An arginine stands at the end of a helix in the UPF0102 protein DES72_07320 from Pseudomonadota, placing a positive charge beside a short loop and a patch of hydrophobic side chains. This protein is our target, and the binder is an 82-residue helical minibinder. All structures and outcomes here are computed predictions, and none is measured.

Target sequence: MSTENRAHWSEDTACDYLQRQGMKLVCRNYNIRAGEIDLIMRDGSMLVFIEVRQRTRTTFGRPEETLDKNKQQKLRRVAEHYLQHHPASRNNPCRFDVFSITGRRGATKNNWIRNAF

Starting binder: PSKEKLEEILKKAKGMSDEEADAYLKGFAKKGVSPNEILHELVNEFLPEYKEDFGYLIMRAFVRGDYGPAIKIIIKAVEAAQ

Co-folded model of the target and the binder:
């Protein structure tokens, strides 16, 4: 499985799942020099910045427990860039989520961690 | 959160340091409530005429991950409006 193919299917899986929960896609792979946010979605009026994490087997430590402070700060910088370029969104509540996928394509377990950090 | 819960949050946070208030608000995240959302709801409930005036303050708290100073400013504004 190619690196590109692996990344696409996990983000597709997360996006499809969250859309079925009623969220609306705003942007995929929002990228600036400082970093990238995998998914930006709306949950009603709330703007949700989502990191998609994928592992092939279950280990100790949950994905939110392994998302280090440097990665969190990078995500905050990218989210700040988005909000600065979409000022109407400043009046909406925001949050960061992690969507963790364990397993392989077709046999995954999903863990949606709201308010991950 | 209900209006009664929002009033409780204001009262508790008033007595806290900035660092304590930040940790207090972040404690709600594990119960499914974003600290950013709490600040917006406080403004919507108690300062509805100033809803857009606080948008930047709340955004800065969110991107810095530090809600203590922001809720203190909101508390002072609520008190001034009473």
């Amino acid at each position: 499985m190619s690196t590109e193919n692996r990344a696409h299917w996990s983000e597709d899986t997360a996006c499809d799942y969250l859309q079925r929960q009623g969220m609306k896609l705003v942007c995929r792979n929002y990228n600036i020099r400082a970093g990238e946010i995998d998914l930006i979605m709306r949950d009603g009026s709330m703007l949700v910045f989502i990191e998609v994490r994928q592992r092939t087997r279950t280990t100790f430590g949950r994905p939110e427990e392994t998302l280090d402070k440097n990665k969190q700060q990078k995500l905050r910088r990218v989210a700040e860039h988005y909000l600065q370029h979409h000022p109407a969104s400043r009046n909406n509540p925001c949050r960061f989520d992690v969507f963790s996928i364990t397993g392989r394509r077709g046999a995954t377990k999903n863990n949606w961690i709201r308010n991950a950090f | 959160p209900s209006k009664e819960k929002l009033e409780e949050i204001l009262k508790k946070a008033k007595g806290m340091s900035d660092e304590e208030a930040d940790a207090y608000l972040k404690g709600f995240a594990k119960k499914g409530v974003s600290p950013n959302e709490i600040l917006h709801e406080l403004v919507n409930e108690f300062l509805p005429e100033y809803k857009e005036d606080f948008g930047y303050l709340i955004m800065r708290a969110f991107v810095r991950g530090d809600y203590g100073p922001a809720i203190k400013i909101i508390i002072k504004a609520v008190e001034a409006a009473q």

That arginine is the target's R90. At the start, binder helix 4 lays M59 against it and against target L83, while binder F62 nestles among target F49, L83, C94, R95 and F96. Binder S34 and N36 hydrogen-bond to the backbone of target C94. Each trial adds mutations to the parent, meaning the best binder so far.

## Trial 1: Y50K/M59Q

In the Y50K/M59Q variant, predicted recognition of the target is improved over the parent. Glutamine at 59 keeps methionine's contact with target L83 but lets go of target R90, which now forms a salt bridge with binder E52 and rests against binder Y56. Binder H40 loses a hydrogen bond to the backbone of target N92. Loop position 50 has no lasting contact either way, though an indirect contribution is possible. Both mutations are carried forward.

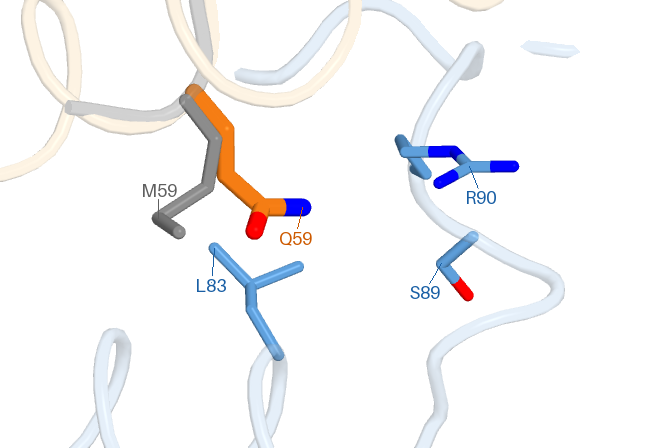
M59Q beside target L83, S89 and R90, with the old side chain gray, the new one orange and target residues blue. Here and below, any dashes link polar atoms that lie close in one sampled model; the discussion ignores those that don't recur across predictions.

## Trial 2: E37Q/G55R

From what the model says, E37Q/G55R likely diminishes binding greatly. In helix 3, Q37 meets target M46 and P93 just as glutamate does. In helix 4, G55 only grazes target R90 and N91, whereas arginine hydrogen-bonds to N91 and brings its positive charge close to R90. Repulsion plausibly outweighs the new bond, and binder H40 also loses touch with target N92. The parent stays.

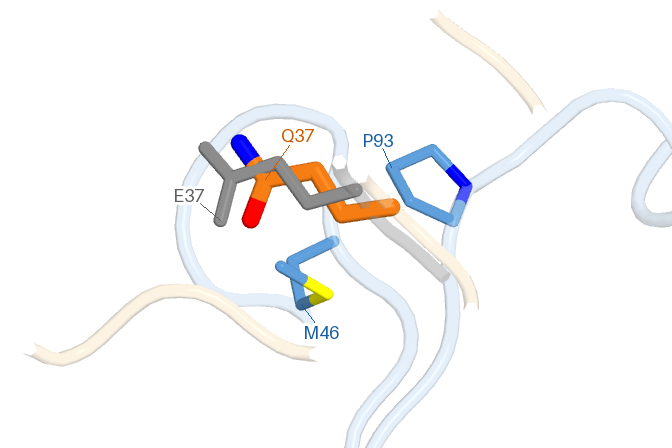
E37Q with target M46 and P93.

## Trial 3: A29T/F62Y

Scoring of A29T/F62Y against the target places it far below the parent in predicted binding. The variant cannot be placed reliably on the target, so there are no new contacts to read. The largely hydrophobic pocket around binder F62 may have no room for tyrosine's hydroxyl. However, binder A29 in helix 2 brushes target N115, so the bulkier threonine could share the blame.

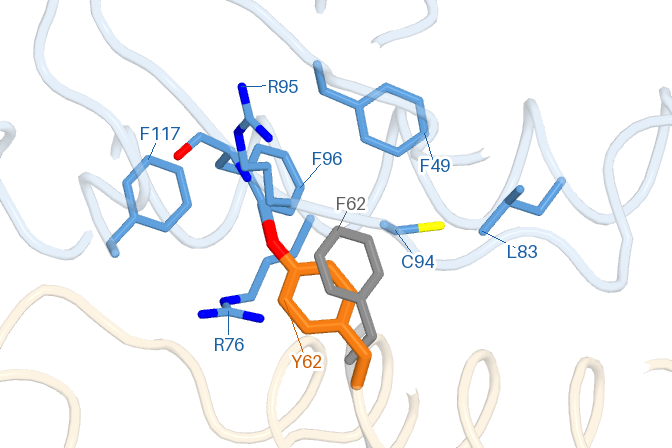
F62Y among target F49, R76, L83, C94, R95 and F96.

## Trial 4: G55N/A81L

In silico, G55N/A81L should sharply lower affinity for the target. N55 lies against target N91 and hydrogen-bonds to it, but binder H40 loses target N91 and N92, and binder E52 loses its salt bridge to target R90. Position 81, in helix 5, stays off the interface. A new bond can come with losses nearby, although this pair does not reveal which mutation is responsible.

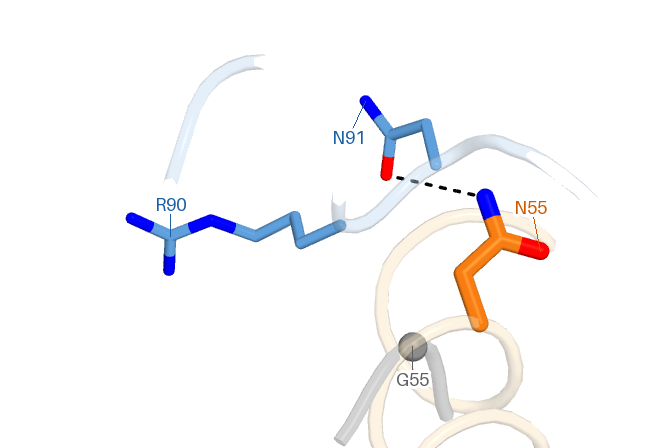
G55N next to target R90 and N91.

## Trial 5: G55N/Q59R

Given G55N/Q59R, modelled binding to the target drops steeply. N55 again bonds to target N91. R59 retains the contact with target L83 but also reaches target R90, setting two positive charges side by side, and binder Y56 leaves that arginine. Charge repulsion is a reasonable suspect, though neither mutation is tested alone.

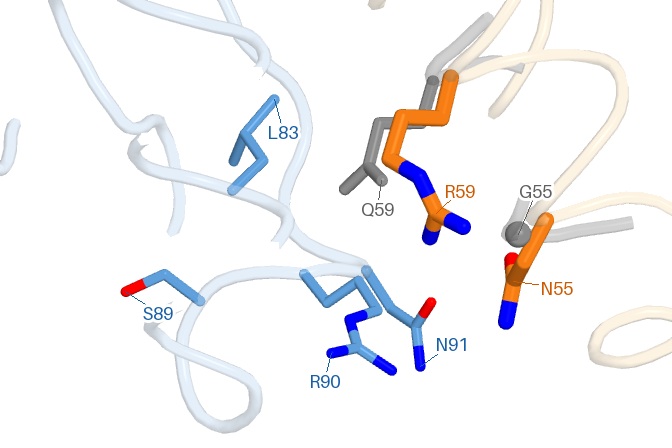
Q59R and G55N with target L83, S89, R90 and N91.

## Trial 6: E52Q/F62T

In the E52Q/F62T variant, computed recognition is far poorer than in the parent. Neutral Q52 gives up the salt bridge to target R90. T62 keeps the backbone hydrogen bond to target R76 and still touches target C94 and F96, but no longer reaches F49, L83 or R95. The binder shifts, making new contacts through S34 and Q59 while S34 loses its bond to target C94. Threonine is probably too small to fill the pocket.

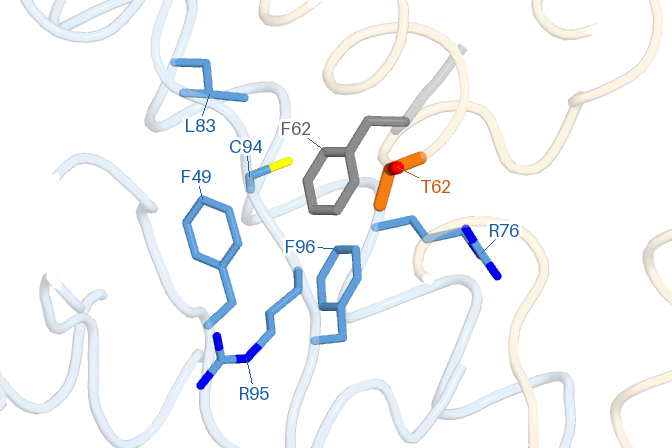
F62T among target F49, R76, L83, C94, R95 and F96.

## Trial 7: E52T/V63Y

Scoring of the modelled E52T/V63Y complex places it about level with the parent. T52 trades the salt bridge for simple contact with target R90, and Y63 leans on target E80 as valine does. Binder Q59 gains contact with target R90 and a hydrogen bond to the backbone of target S89. Either these gains offset the lost bridge or the bridge contributes little. The parent is retained.

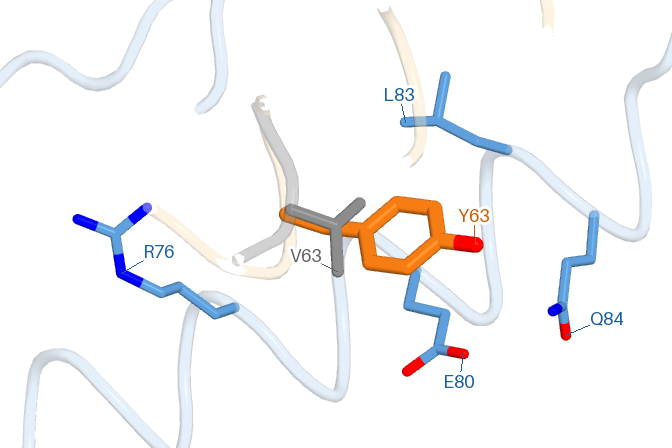
V63Y near target R76, E80, L83 and Q84.

## Trial 8: S34E/K51L

In silico, S34E/K51L should reduce affinity by a wide margin. The small serine in the binder's loop hydrogen-bonds to the backbone of target C94, while the longer glutamate loses that bond and lies against target R95 and N115. Position 51 only skims target N91 with either side chain. The missing backbone bond is therefore the likelier cause, since such bonds demand precise distance and direction.

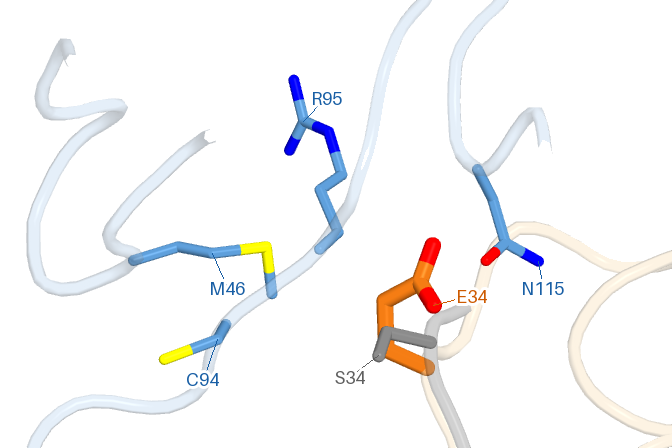
S34E with target M46, C94, R95 and N115.

## Trial 9: E52R/R64M

With E52R/R64M, predicted binding drops. Reversing the charge at 52 turns a salt bridge with target R90 into a close meeting of like charges. Position 64 has only marginal contact with target R76, as arginine or as methionine. Because the variant with neutral T52 holds level, added repulsion seems a better explanation than the loss of the bridge alone.

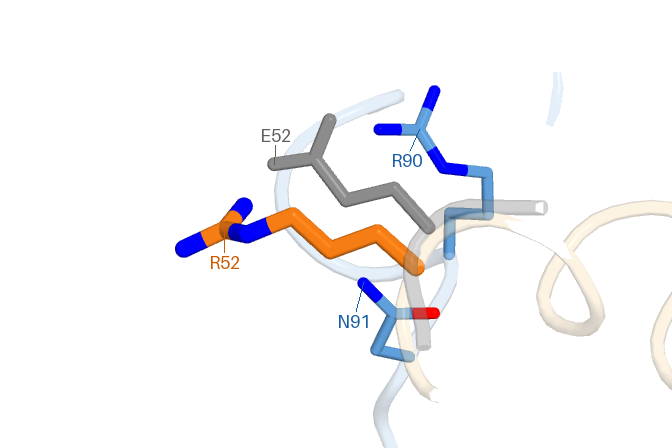
E52R beside target R90 and N91.

## Trial 10: K51A/G55N/V63T

In the K51A/G55N/V63T variant, recognition is expected to be poorer than in the parent. A51 loses a faint contact with target N91, N55 engages target R90 and N91, and T63 stays against target E80. Elsewhere, binder G32 and Q59 gain hydrogen bonds, but binder E52 and Y56 release target R90, and binder H40 releases target N91. The exchange is too mixed to blame on one mutation.

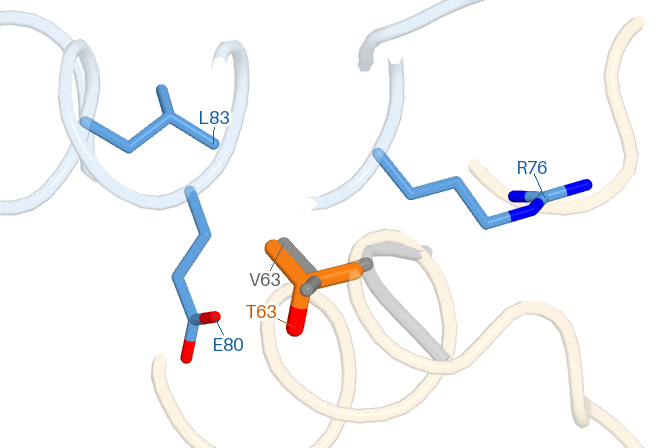
V63T with target R76, E80 and L83.

## Trial 11: G15T/Y56D/Q59R

According to the model, G15T/Y56D/Q59R likely weakens binding severely. Tyrosine at 56 offers target R90 a broad ring, whereas the short aspartate hardly reaches it, despite having the complementary charge. R59 touches target L83 as glutamine does, this time without a close approach to R90's charge. Position 15, in helix 1, makes no lasting contact. Losing the ring may matter, but the contacts explain so large a fall only partly.

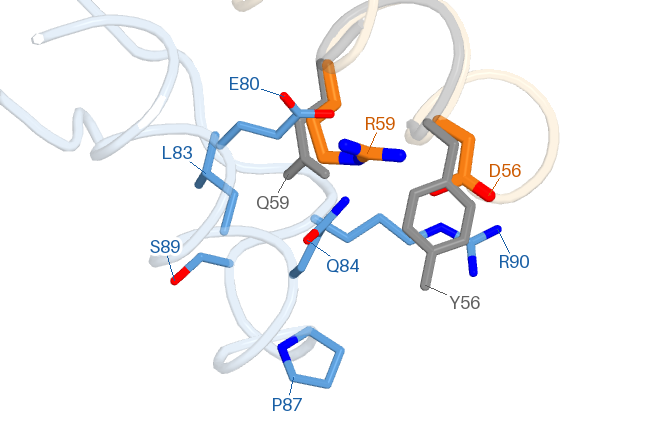
Q59R and Y56D near target E80, L83, Q84, P87, S89 and R90.

## Trial 12: N36W/A80K

Scoring of N36W/A80K puts its predicted binding far below the parent's. No dependable arrangement of the complex emerges. In the parent, N36 in helix 3 fits against target P93 and C94 and bonds to the latter's backbone, while binder A80 lies outside the interface. Tryptophan is probably too bulky for so close an approach.

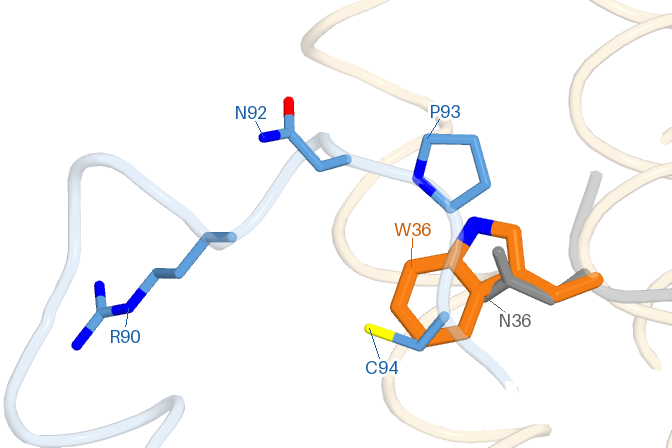
N36W with target R90, N92, P93 and C94.

## Trial 13: G55R/Q59R

In silico, G55R/Q59R should lower affinity substantially. Where glycine makes only glancing contact, R55 presses against the like-charged target R90, and binder Y56 loses its hold there. R59 keeps the contact with target L83. Both variants carrying R55 show this close approach of charges and fare much worse, which supports repulsion as a cause.

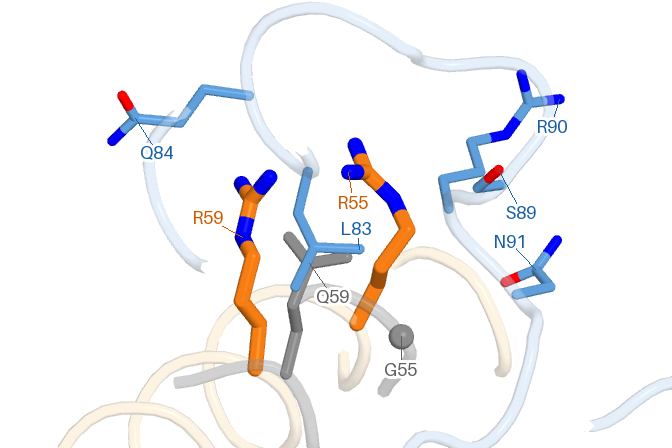
G55R and Q59R beside target L83, Q84, S89, R90 and N91.

## Trial 14: E52P/Y56H/R64I

Given E52P/Y56H/R64I, computed binding falls. H56 preserves a ring against target R90, and I64 remains at the fringe of target R76. The clearest change is at 52, where proline removes the salt bridge to target R90 and offers no contact in return. Lacking a backbone amide hydrogen, proline might also disturb helix 4.

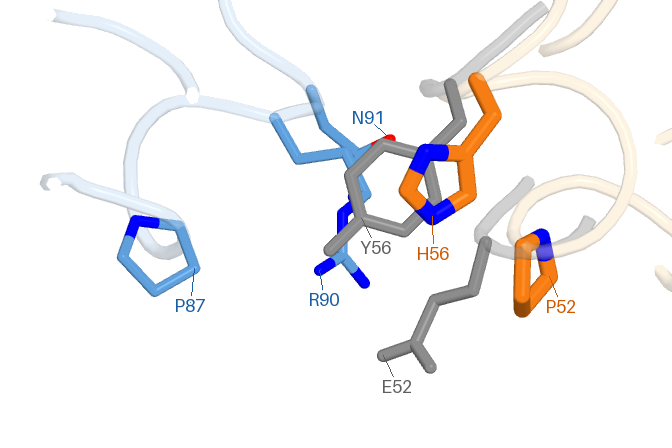
Y56H and E52P with target P87, R90 and N91.

## Trial 15: N36S/G55N

In the N36S/G55N variant, modelled recognition improves over the parent. S36 keeps asparagine's contacts with target P93 and C94, including the backbone hydrogen bond, using a smaller side chain. N55 settles against target R90 and N91 and bonds to N91, while binder E52 and Y56 disengage from R90.

Every earlier variant with G55N falls below its parent, so its effect may depend on its partners. Perhaps serine permits a better fit, but it is never tested alone. Both mutations enter the new parent.

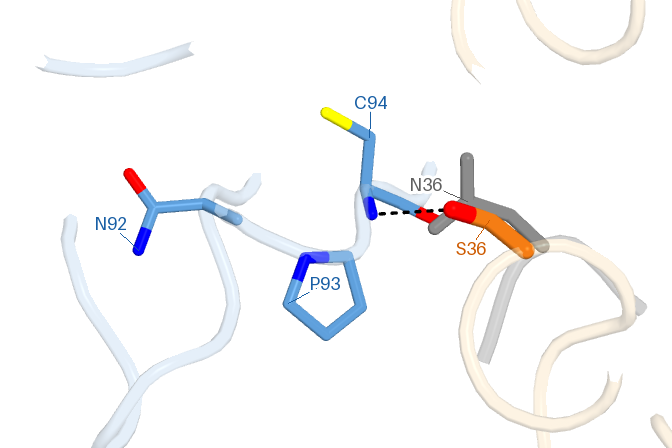
N36S next to target N92, P93 and C94.

## Trial 16: D18E/G27A/I58L

From what the model says, D18E/G27A/I58L likely enhances binding. None of these positions holds a stable contact with the target before or after, so contacts do not explain the gain. Positions 18 and 27 lie in helix 2 and position 58 in helix 4. Each new residue generally favors helices more than the old one, so a firmer scaffold is one possibility. All three are carried forward.

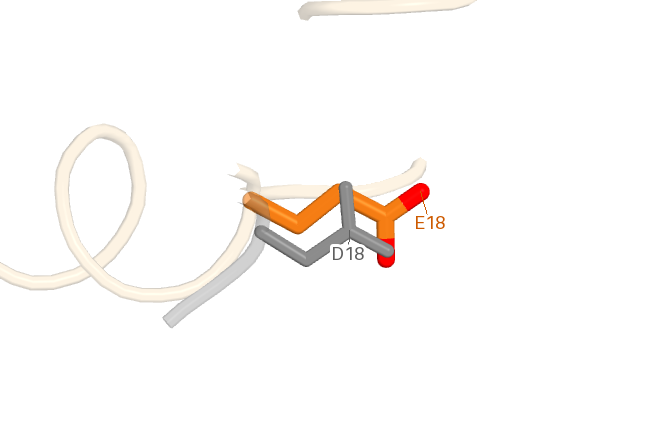
D18E, with no target residue near enough to be drawn.

## Trial 17: S36Q/Q59W

Scoring of S36Q/Q59W places its expected binding far below the parent's. Q36 still touches target P93 and bonds to the backbone of target C94, but no longer fits snugly against that cysteine. W59 extends from target L83 onto Q84 and R90, while binder N55 loses target R90 and binder H40 loses target N91. The larger side chains may gain their reach at their neighbors' expense. Neither is kept.

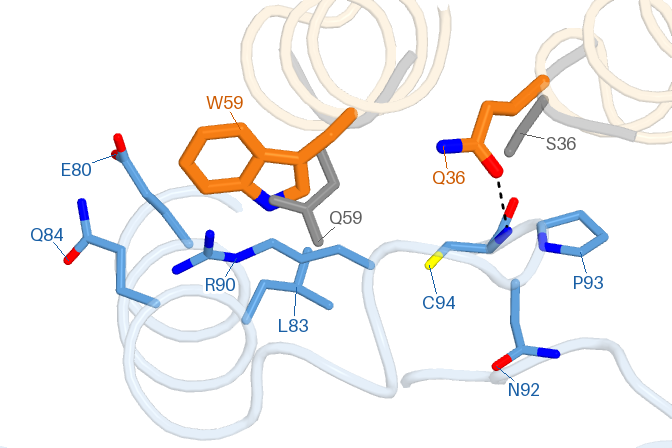
Q59W and S36Q with target E80, L83, Q84, R90, N92, P93 and C94.

## The resulting binder and its interface

The best design is the one from trial 16: PSKEKLEEILKKAKGMSEEEADAYLKAFAKKGVSPSEILHELVNEFLPEKKEDFNYLLQRAFVRGDYGPAIKIIIKAVEAAQ

It carries D18E/G27A/N36S/Y50K/G55N/I58L/M59Q. Its predicted binding is far better than that of the starting binder, and its interface is modelled with confidence.

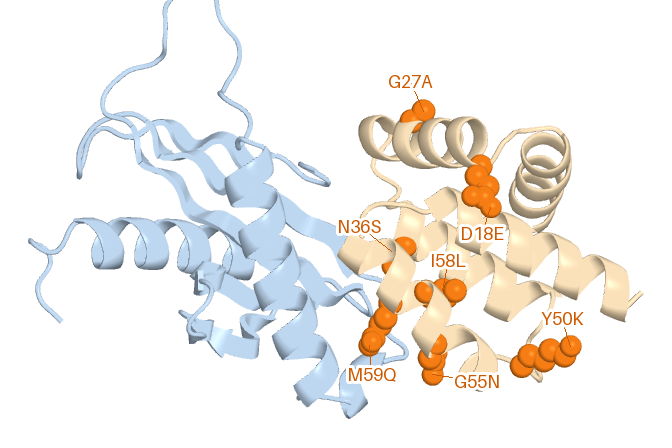
The whole final complex, with the target pale blue, the binder pale orange and side chains that differ from the start as orange spheres.

Because the mutations come in groups, preferences at single positions are inferences. The predictions favor phenylalanine at binder position 62, filling the pocket of target F49, L83, C94, R95 and F96 while its backbone bonds to target R76. They also favor small polar side chains at binder positions 34 and 36, where serines bond to the backbone of target C94. Around these anchors, binder H40 covers the target loop from N91 to P93, and binder A29, E37 and V63 meet target N115, M46 and E80, respectively.

Near target R90, the favored side chains are neutral, polar and modest in size: glutamine at binder 59 against target L83 and, when paired with S36, asparagine at binder 55 bonding to target N91. A salt bridge to R90 appears optional, and helix-friendly residues away from the interface may help. The predictions argue against arginine at binder positions 52, 55 and 59, tyrosine or threonine at 62, and long or bulky side chains at 34 and 36.